# Designing a Helical Binder for Henriciella CcdB

The problem here is a mixed surface. The target is the toxin CcdB from Henriciella, or possibly one domain of it, and the site offers greasy patches of leucine, proline and phenylalanine, broken up by acids, a histidine, a glutamine and exposed backbone. A binder has to bury the grease without stranding the polar groups between.

Nothing here was tested at the bench: structures and effects alike come from a prediction model.

Target sequence: MDERFAVHEISDDPEQLIVLLQYPRVDTGPAVLVAPLLADKILRPIPPVTIDVVVRDKSFILATHQLSAFPKQLIGRRVGSLIDHEYDIQRALSRLFSGN

Our binder is a minibinder of 82 residues, and its first two helices face the toxin.

Starting binder sequence: SSEVYKKDLKIRKKDYNRSMKYLDENAGGDEEKARSILEKMKGTLEIQLDFYKEYADQDDENVKELIEGIKELIEELEELLQ

The predicted pose of the binder on its target:
């Protein structure tokens, strides 16, 4: 199964959804890079680093600027995929890593 | 409203504490593994710090608190990584 941009629960907090921000050839070792899915009424959109998405028929904002490194053991059940947002996510990460 | 920055800081601290709890519970484990996790946590916080310093209104008190909170987490990680 391709793990790029998979949507997961956090093992100890299943109500918080996260998205795996996997890059080819980036060795994350024992940690994985993730970003949260937040309810859209909580966060003001910040294009291009935020992305409006739908998971399980609910609206979220993918907040790439809130990326974190989690121990792999904290990644819980897979609940979906944002592969259809691949371009937008890659653009957001390019902005974050390149800066201004 | 700038209340979003207070919520962001809460999330940053929650994520940080979650990972630190994992590391504490596995403290007798692989030191190289723990160090790798800590370094990556620090790297992501540094990316966030740079983003908010560029993007957010530096005169906003909630932005100031967010930036200072991220700096405090980075300093704690630096102490652990020394």
């Amino acid at each position: 199964m391709d793990e790029r941009f998979a949507v997961h629960e956090i093992s100890d907090d299943p109500e918080q959804l996260i998205v795996l921000l996997q890059y080819p050839r980036v060795d994350t070792g024992p940690a994985v890079l993730v970003a949260p899915l937040l309810a859209d009424k909580i966060l003001r959109p910040i294009p291009p680093v935020t992305i409006d998405v739908v998971v399980r028929d609910k609206s979220f904002i993918l907040a790439t600027h809130q990326l974190s490194a989690f121990p792999k053991q904290l990644i819980g059940r897979r609940v979906g995929s944002l592969i259809d947002h691949e371009y937008d996510i890659q653009r957001a990460l390019s902005r974050l890593f390149s800066g201004n | 409203s700038s209340e979003v920055y207070k919520k962001d800081l809460k999330i940053r601290k929650k994520d940080y504490n979650r990972s630190m709890k994992y590391l504490d519970e596995n403290a007798g484990g692989d030191e190289e593994k723990a160090r790798s996790i800590l370094e990556k946590m620090k790297g992501t916080l540094e990316i966030q710090l740079d983003f908010y310093k560029e993007y957010a209104d530096q005169d906003d008190e909630n932005v100031k608190e967010l930036i200072e909170g991220i700096k405090e987490l980075i300093e704690e990680l630096e102490e652990l990584l020394q």

On helix 1, binder R18 and K14 pair with target D13, while Y22 covers target P71, Q73 and L74. On helix 2, binder I47 and F51 lie against the greasy end of the site, around target L96. Each variant below is compared with the parent, meaning the best design so far.

## 1. Q48K

Binder Q48 sits mid-helix 2, and its side chain hydrogen-bonds to the backbone of target L67. The substitution swaps a neutral amide for a longer, charged amine.

The calculation disfavors it, and the parent stays. K48 still lies against target Q66, but the hydrogen bond to L67 is gone. Losing that bond is the likely cost.

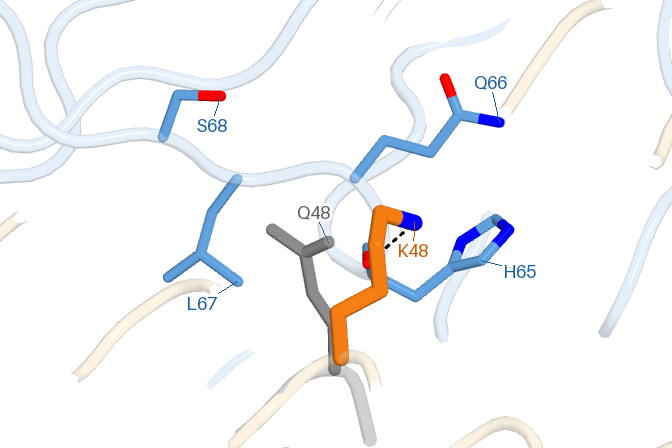
Close-up of Q48K, with the old side chain gray, the new one orange, and target residues H65, Q66, L67 and S68 blue. Each close-up shows one of several predicted models, with close polar atoms joined by dashes; the discussion ignores those that don't recur across predictions.

## 2. F51M

Binder F51, one turn further along helix 2, packs against target V49, H65 and L96. Methionine is also greasy, but flexible and not aromatic.

Predicted binding is weaker, so F51 remains. M51 keeps H65 and L96 but loses V49. The flat ring probably fills this pocket better than a thin chain does.

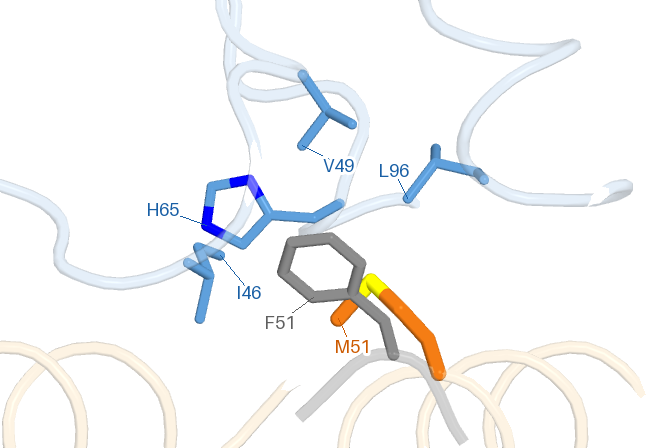
Close-up of F51M with target residues I46, V49, H65 and L96.

## 3. I47R

Binder I47 rests on target L96 and F97, a thoroughly greasy spot. This variant puts an arginine there.

The substitution is predicted to be severely damaging, and the parent is unchanged. The model no longer places residue 47 with any confidence. A positive charge facing a leucine and a phenylalanine, with no partner recorded, is the plausible culprit.

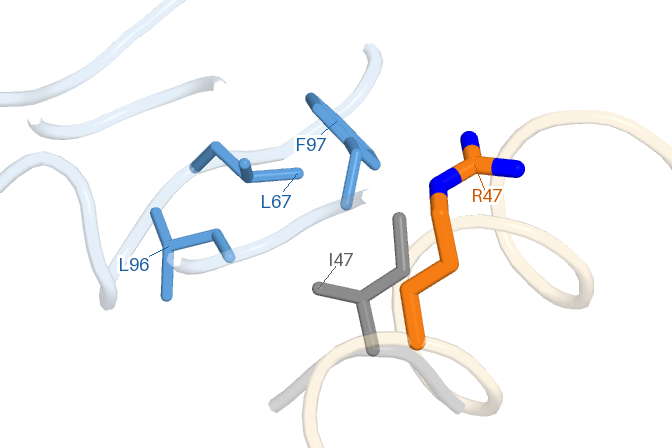
Close-up of I47R with target residues L67, L96 and F97.

## 4. K40D

Binder K40, on helix 2, hydrogen-bonds through its side chain to the backbone of target T28 and packs on target A31. Aspartate is shorter and reverses the charge.

The calculation favors this variant, and D40 is carried into the parent. Yet D40 itself only grazes target T28, A31 and A69. Elsewhere, binder Y52 gains a hydrogen bond to target Q66. The contacts at position 40 do not account for the gain, so I leave it unexplained.

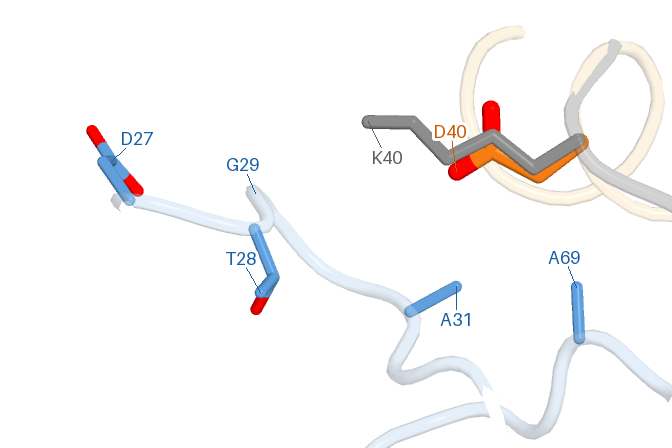
Close-up of K40D with target residues D27, T28, G29, A31 and A69.

## 5. T44L

Binder T44 lies on helix 2 against target L67, S68 and A69. Leucine is bulkier and purely greasy, and there is a leucine nearby to greet it.

This is expected to be a much weaker binder, and T44 stays. L44 keeps all three contacts and even adds target L33. Meanwhile, binder R18 loses its salt bridge with target D12, and Q48 no longer packs on L67. Perhaps the added bulk disturbs a closely packed spot.

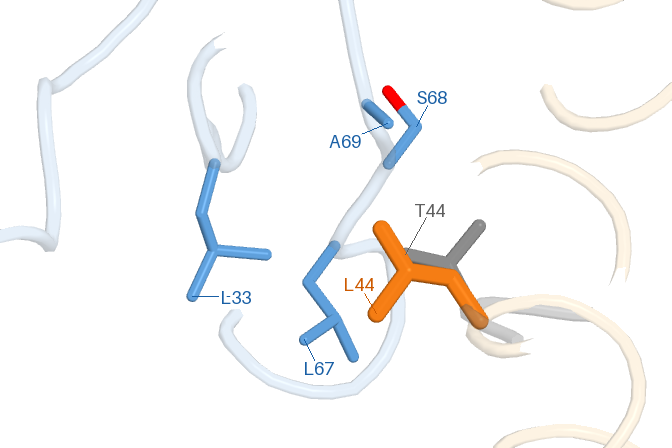
Close-up of T44L with target residues L33, L67, S68 and A69.

## 6. K7Q/R18N/I37L/Y55F

Four substitutions arrive together. In the parent, binder K7 forms a salt bridge with target D40. Binder R18 pairs with target D12 and D13 and packs on I10, F70 and L74. Binder I37 covers target P30 and P71, and Y55 touches target I46 and N100.

Predicted binding is far weaker, and none of the four is kept. The model gives no reliable placement for any of the new side chains. Two positive charges that had faced target acids are gone, which may contribute, but the variant cannot say which substitution does the harm.

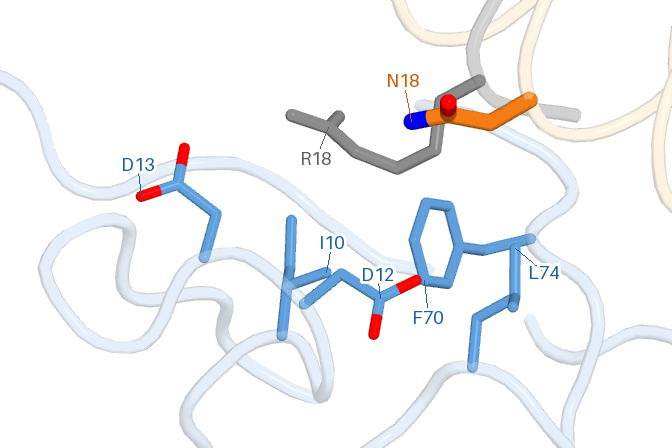
Close-up of R18N with target residues I10, D12, D13, F70 and L74.

## 7. D8Y

Binder D8, on helix 1, hydrogen-bonds to target Q66 and packs on it. Tyrosine trades a small acid for a large aromatic ring.

The substitution is predicted to be advantageous, and Y8 joins the parent. The ring now covers target L38, H65 and Q66, while binder Q48 and Y52 pick up hydrogen bonds to H65. Binder R12 gives up its side-chain contacts with Q66. The broader aromatic surface likely outweighs what the acid offered.

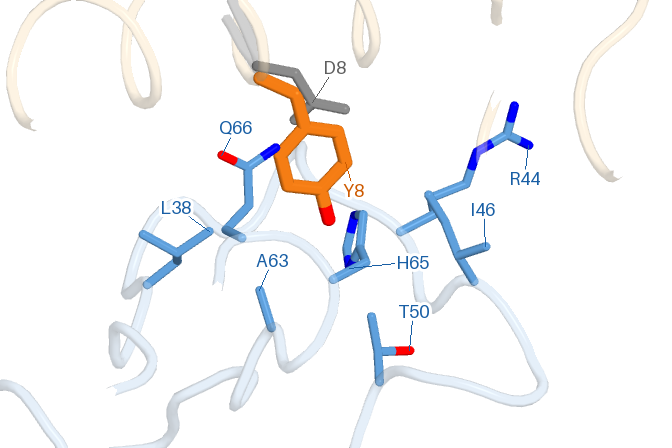
Close-up of D8Y with target residues L38, R44, I46, T50, A63, H65 and Q66.

## 8. S19A

Binder S19, on helix 1, packs on target P71. Alanine is almost the same size but lacks the hydroxyl.

The calculation disfavors the change, and S19 is retained. A19 still packs on P71, so the local contact is intact. Binder Y55 shifts, losing target I46 and gaining a hydrogen bond to the backbone of G99. These contacts do not clearly explain the loss.

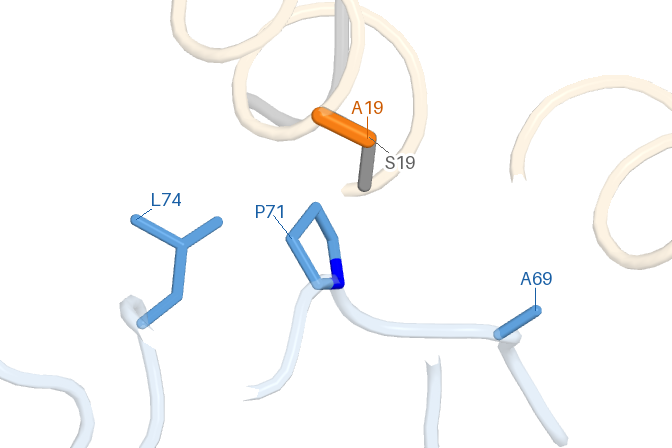
Close-up of S19A with target residues A69, P71 and L74.

## 9. Q48K, revisited

The same substitution returns in a parent that now carries D40 and Y8. Here the side chain of binder Q48 hydrogen-bonds both to target Q66 and to the backbone of target H65.

K48 is predicted to be damaging again, this time heavily, and the parent keeps Q48. The lysine has no dependable placement against the toxin. As before, the inference is that an amide suits this polar stretch better than a charged amine.

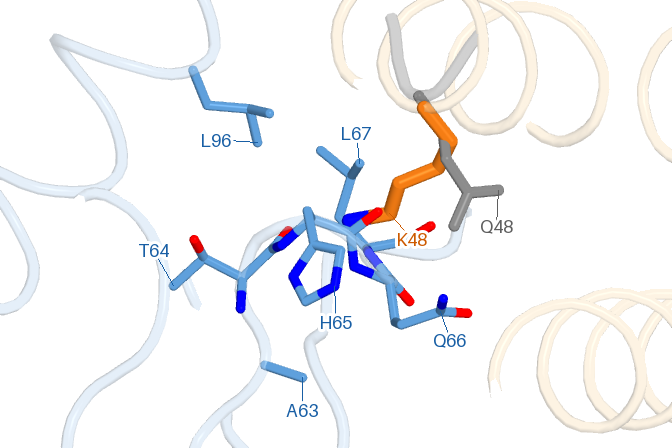
Close-up of Q48K, laid onto the earlier design's pose, with target residues A63, T64, H65, Q66, L67 and L96.

## 10. S19H/D40F/M41I/F51Y

This variant enlarges S19, which packs on target P71, and turns D40, which grazes T28, A31 and A69, into a phenylalanine. Binder M41 only brushes target A69. Binder F51, against target V49, H65 and L96, gains a hydroxyl.

It is expected to be a far weaker binder, and the parent stands. Curiously, local contacts grow: H19 reaches target A69 and F70, F40 spreads over T28, A31, V32, L33 and A69, and Y51 keeps all its neighbors. But binder Y22 and I37 lose target P71, and S36 loses P30. The larger side chains may push neighbors out of place, though no single substitution can be blamed.

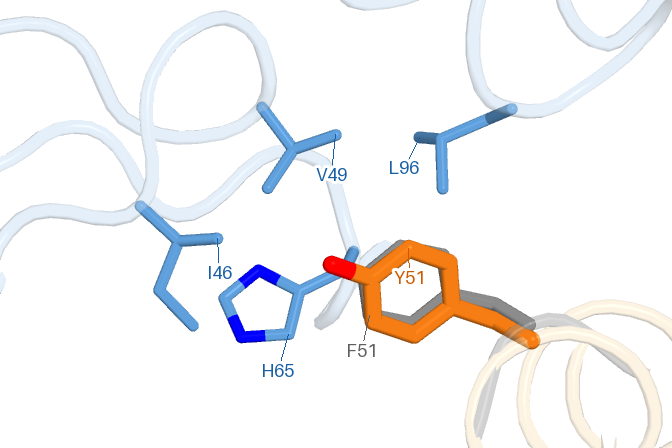
Close-up of F51Y with target residues I46, V49, H65 and L96.

## 11. F51I

Back to binder F51 alone, still packed on target V49, H65 and L96. Isoleucine is greasy but smaller, branched and without a ring.

The predicted loss is large, and F51 stays. I51 touches only L96, and binder I47 loses its own contact with that leucine. As with methionine, the likely deficit is the aromatic surface.

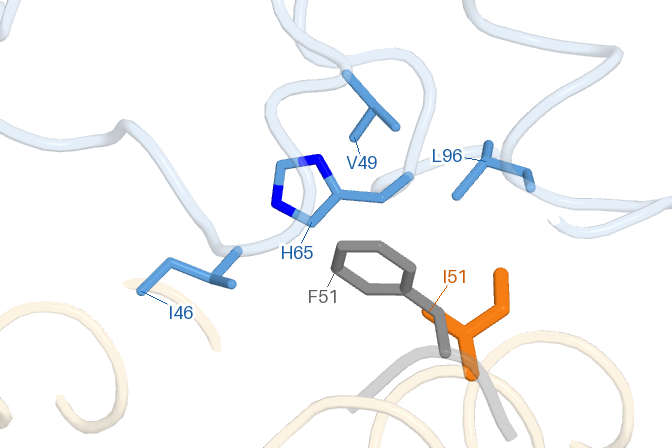
Close-up of F51I with target residues I46, V49, H65 and L96.

## 12. S36F

Binder S36, on helix 2, packs on target P30. A proline is often a good partner for an aromatic ring, so phenylalanine is a reasonable thing to wonder about.

The calculation strongly disfavors it, and the serine remains. F36 has no trustworthy position in the model. The probable reason is size: a ring needs far more room than a serine does.

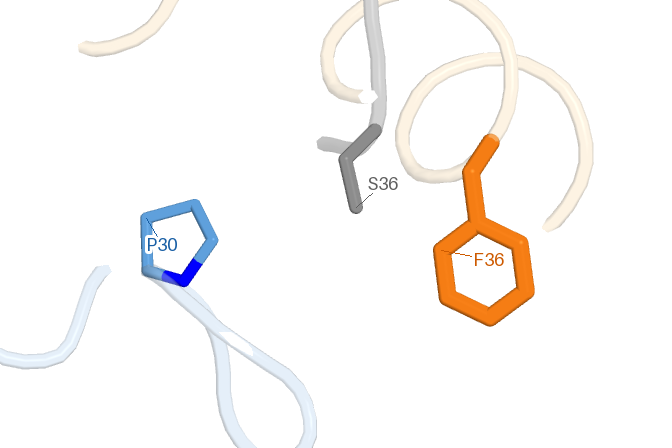
Close-up of S36F with target residue P30.

## 13. K7E

Binder K7, on helix 1, packs on target D40 and L43 and forms a salt bridge with that aspartate. Glutamate has the opposite charge.

Predicted binding is much weaker, so K7 stays in the parent. E7 makes no steady contact with the toxin. An acid facing target D40 should be repelled, which is the simplest reading.

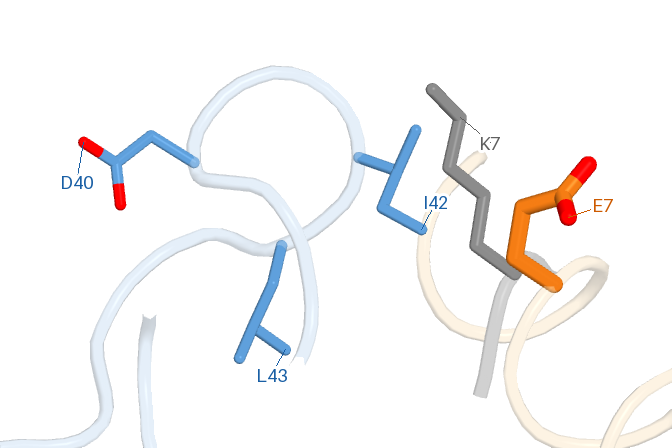
Close-up of K7E with target residues D40, I42 and L43.

## 14. D40E

Binder D40 grazes target T28, A31 and A69. Glutamate keeps the charge and adds one carbon.

The substitution is disfavored, and aspartate is kept. E40 grazes the same three residues, so the contacts give no reason for the difference.

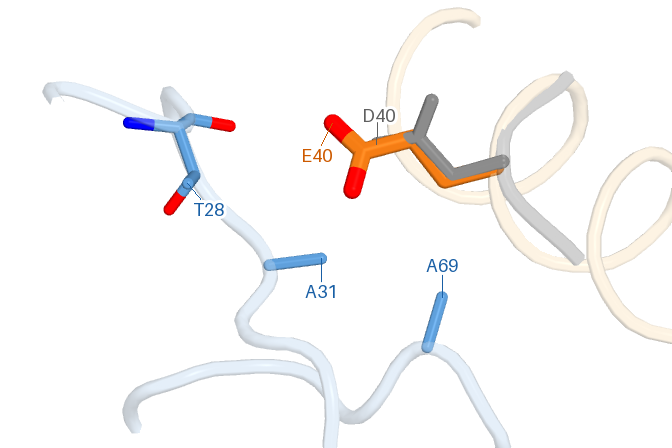
Close-up of D40E with target residues T28, A31 and A69.

## 15. S1D

Binder S1, in the loop before helix 1, barely reaches target R44. An aspartate would put a negative charge near that arginine.

On paper this looks helpful, but predicted binding is weaker, and S1 remains. D1 reaches R44 no better than serine did, and no salt bridge appears. Nothing in the contacts explains the penalty.

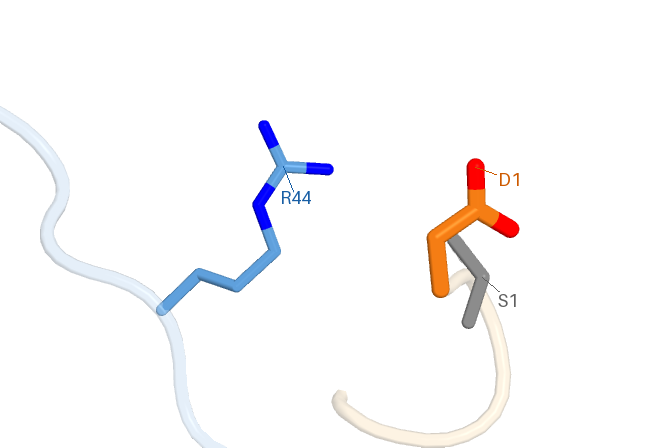
Close-up of S1D with target residue R44.

## 16. V4Q/K7V/T44S/L73N

On helix 1, binder V4 packs on target L43, and K7 packs on target D40 and L43 with its salt bridge to D40. On helix 2, T44 touches target L67, S68 and A69. Binder L73, on helix 3, has no steady contact with the toxin.

The combination is expected to be a stronger binder, and all four substitutions enter the parent. Q4 keeps L43 and adds a side-chain hydrogen bond to the backbone of target R44. V7 gives up the salt bridge but still packs on D40 and L43. S44 keeps L67 and S68, and N73 stays clear of the target. The new Q4 bond may help, but the credit belongs to the group.

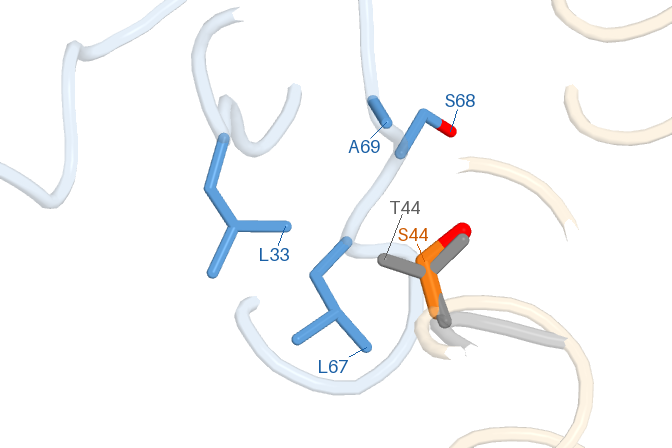
Close-up of T44S with target residues L33, L67, S68 and A69.

## 17. F51M, revisited

In the new parent, binder F51 still packs on target V49, H65 and L96. Methionine gets a second hearing.

It is again predicted to be a weaker binder, and phenylalanine stays. M51 gains target I46 but loses V49, and binder E54 drops its salt bridge with target R95. Swapping the ring for a flexible chain remains the likely cause.

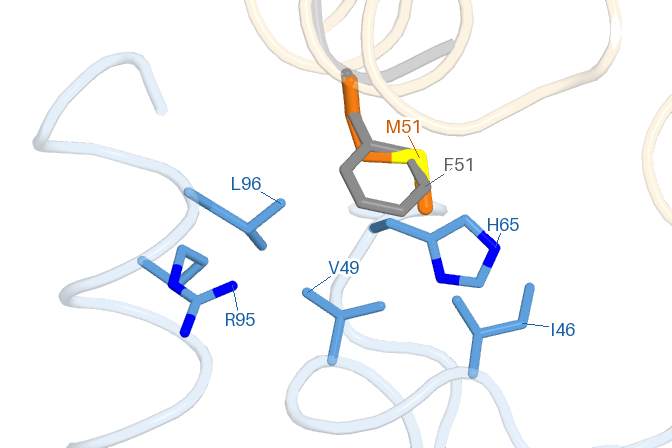
Close-up of F51M with target residues I46, V49, H65, R95 and L96.

## 18. K33I

Binder K33, near the start of helix 2, packs on target P30. Isoleucine removes the charge and keeps a greasy surface.

The substitution is tolerated: predicted binding is essentially level, and the parent keeps K33. I33 also packs on P30, although binder S19 loses a hydrogen bond to the backbone of target A69. The lysine's charge had no recorded partner here, which fits its small effect.

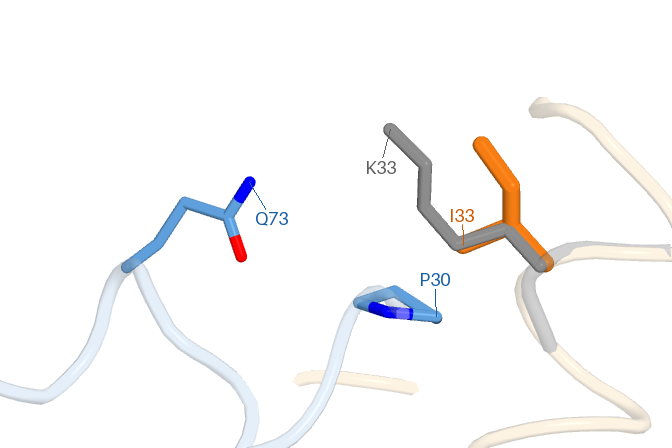
Close-up of K33I with target residues P30 and Q73.

## 19. D15Q/S19V/D40Q/S44T

Binder D15 packs on target F70. Binder S19 packs on target P71 and hydrogen-bonds to the backbone of A69. Binder D40 packs on target A31, and S44 on L67 and S68.

The calculation sees no real difference, so the parent is not replaced. Q15 and T44 hold their contacts. V19 trades its hydrogen bond for packing on target F70, and Q40 only grazes its surroundings. Small effects could be cancelling, but the group hides them.

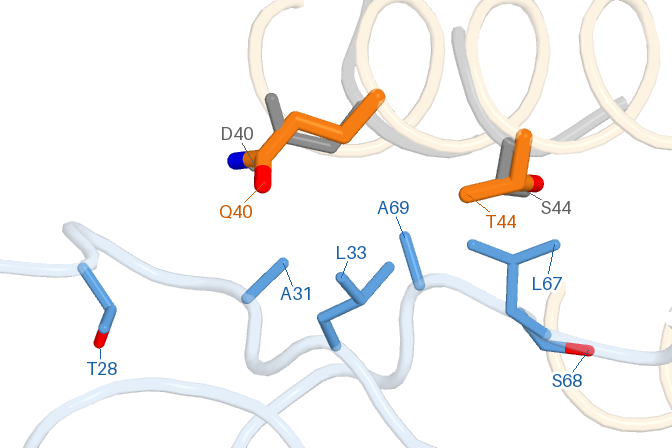
Close-up of S44T and D40Q with target residues T28, A31, L33, L67, S68 and A69.

## The final design

The best design is therefore the parent from variant 16, carrying V4Q, K7V, D8Y, K40D, T44S and L73N. It is predicted to bind far more strongly than the start.

Final binder sequence: SSEQYKVYLKIRKKDYNRSMKYLDENAGGDEEKARSILEDMKGSLEIQLDFYKEYADQDDENVKELIEGIKENIEELEELLQ

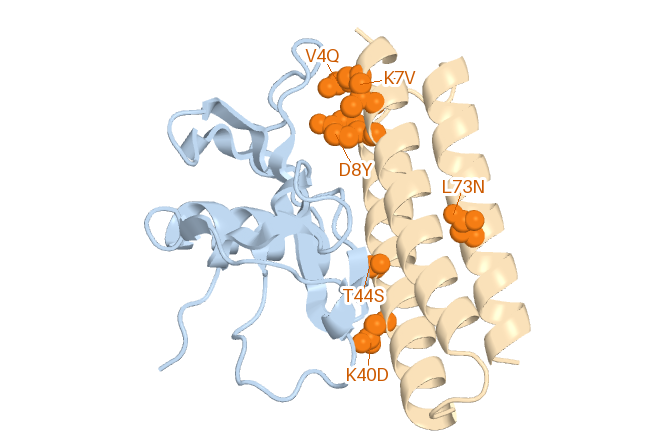
The whole final complex, with the target pale blue, the binder pale orange, and side chains that differ from the start as orange spheres.

## What this target wants from a binder

The predictions favor a greasy anchor on helix 2. Position 51 wants phenylalanine: methionine and isoleucine both lose, while tyrosine was seen only in a losing group. Position 47 should avoid arginine, and isoleucine suits target L96 and F97.

Beside that anchor, position 48 favors glutamine over lysine, and position 8 favors tyrosine over aspartate. Small residues suit position 44, where serine and threonine both serve but leucine does not, and position 36, where phenylalanine fails.

Near target D40, avoid an acid at binder position 7; valine is acceptable there within a winning group. At binder position 40, aspartate beats lysine and glutamate, for reasons the contacts do not show. Position 33 accepts lysine or isoleucine.

Binder R18 and K14 face target acids, and Y22 covers P71 and L74. Those contacts look worth keeping, but no variant tests any of them alone.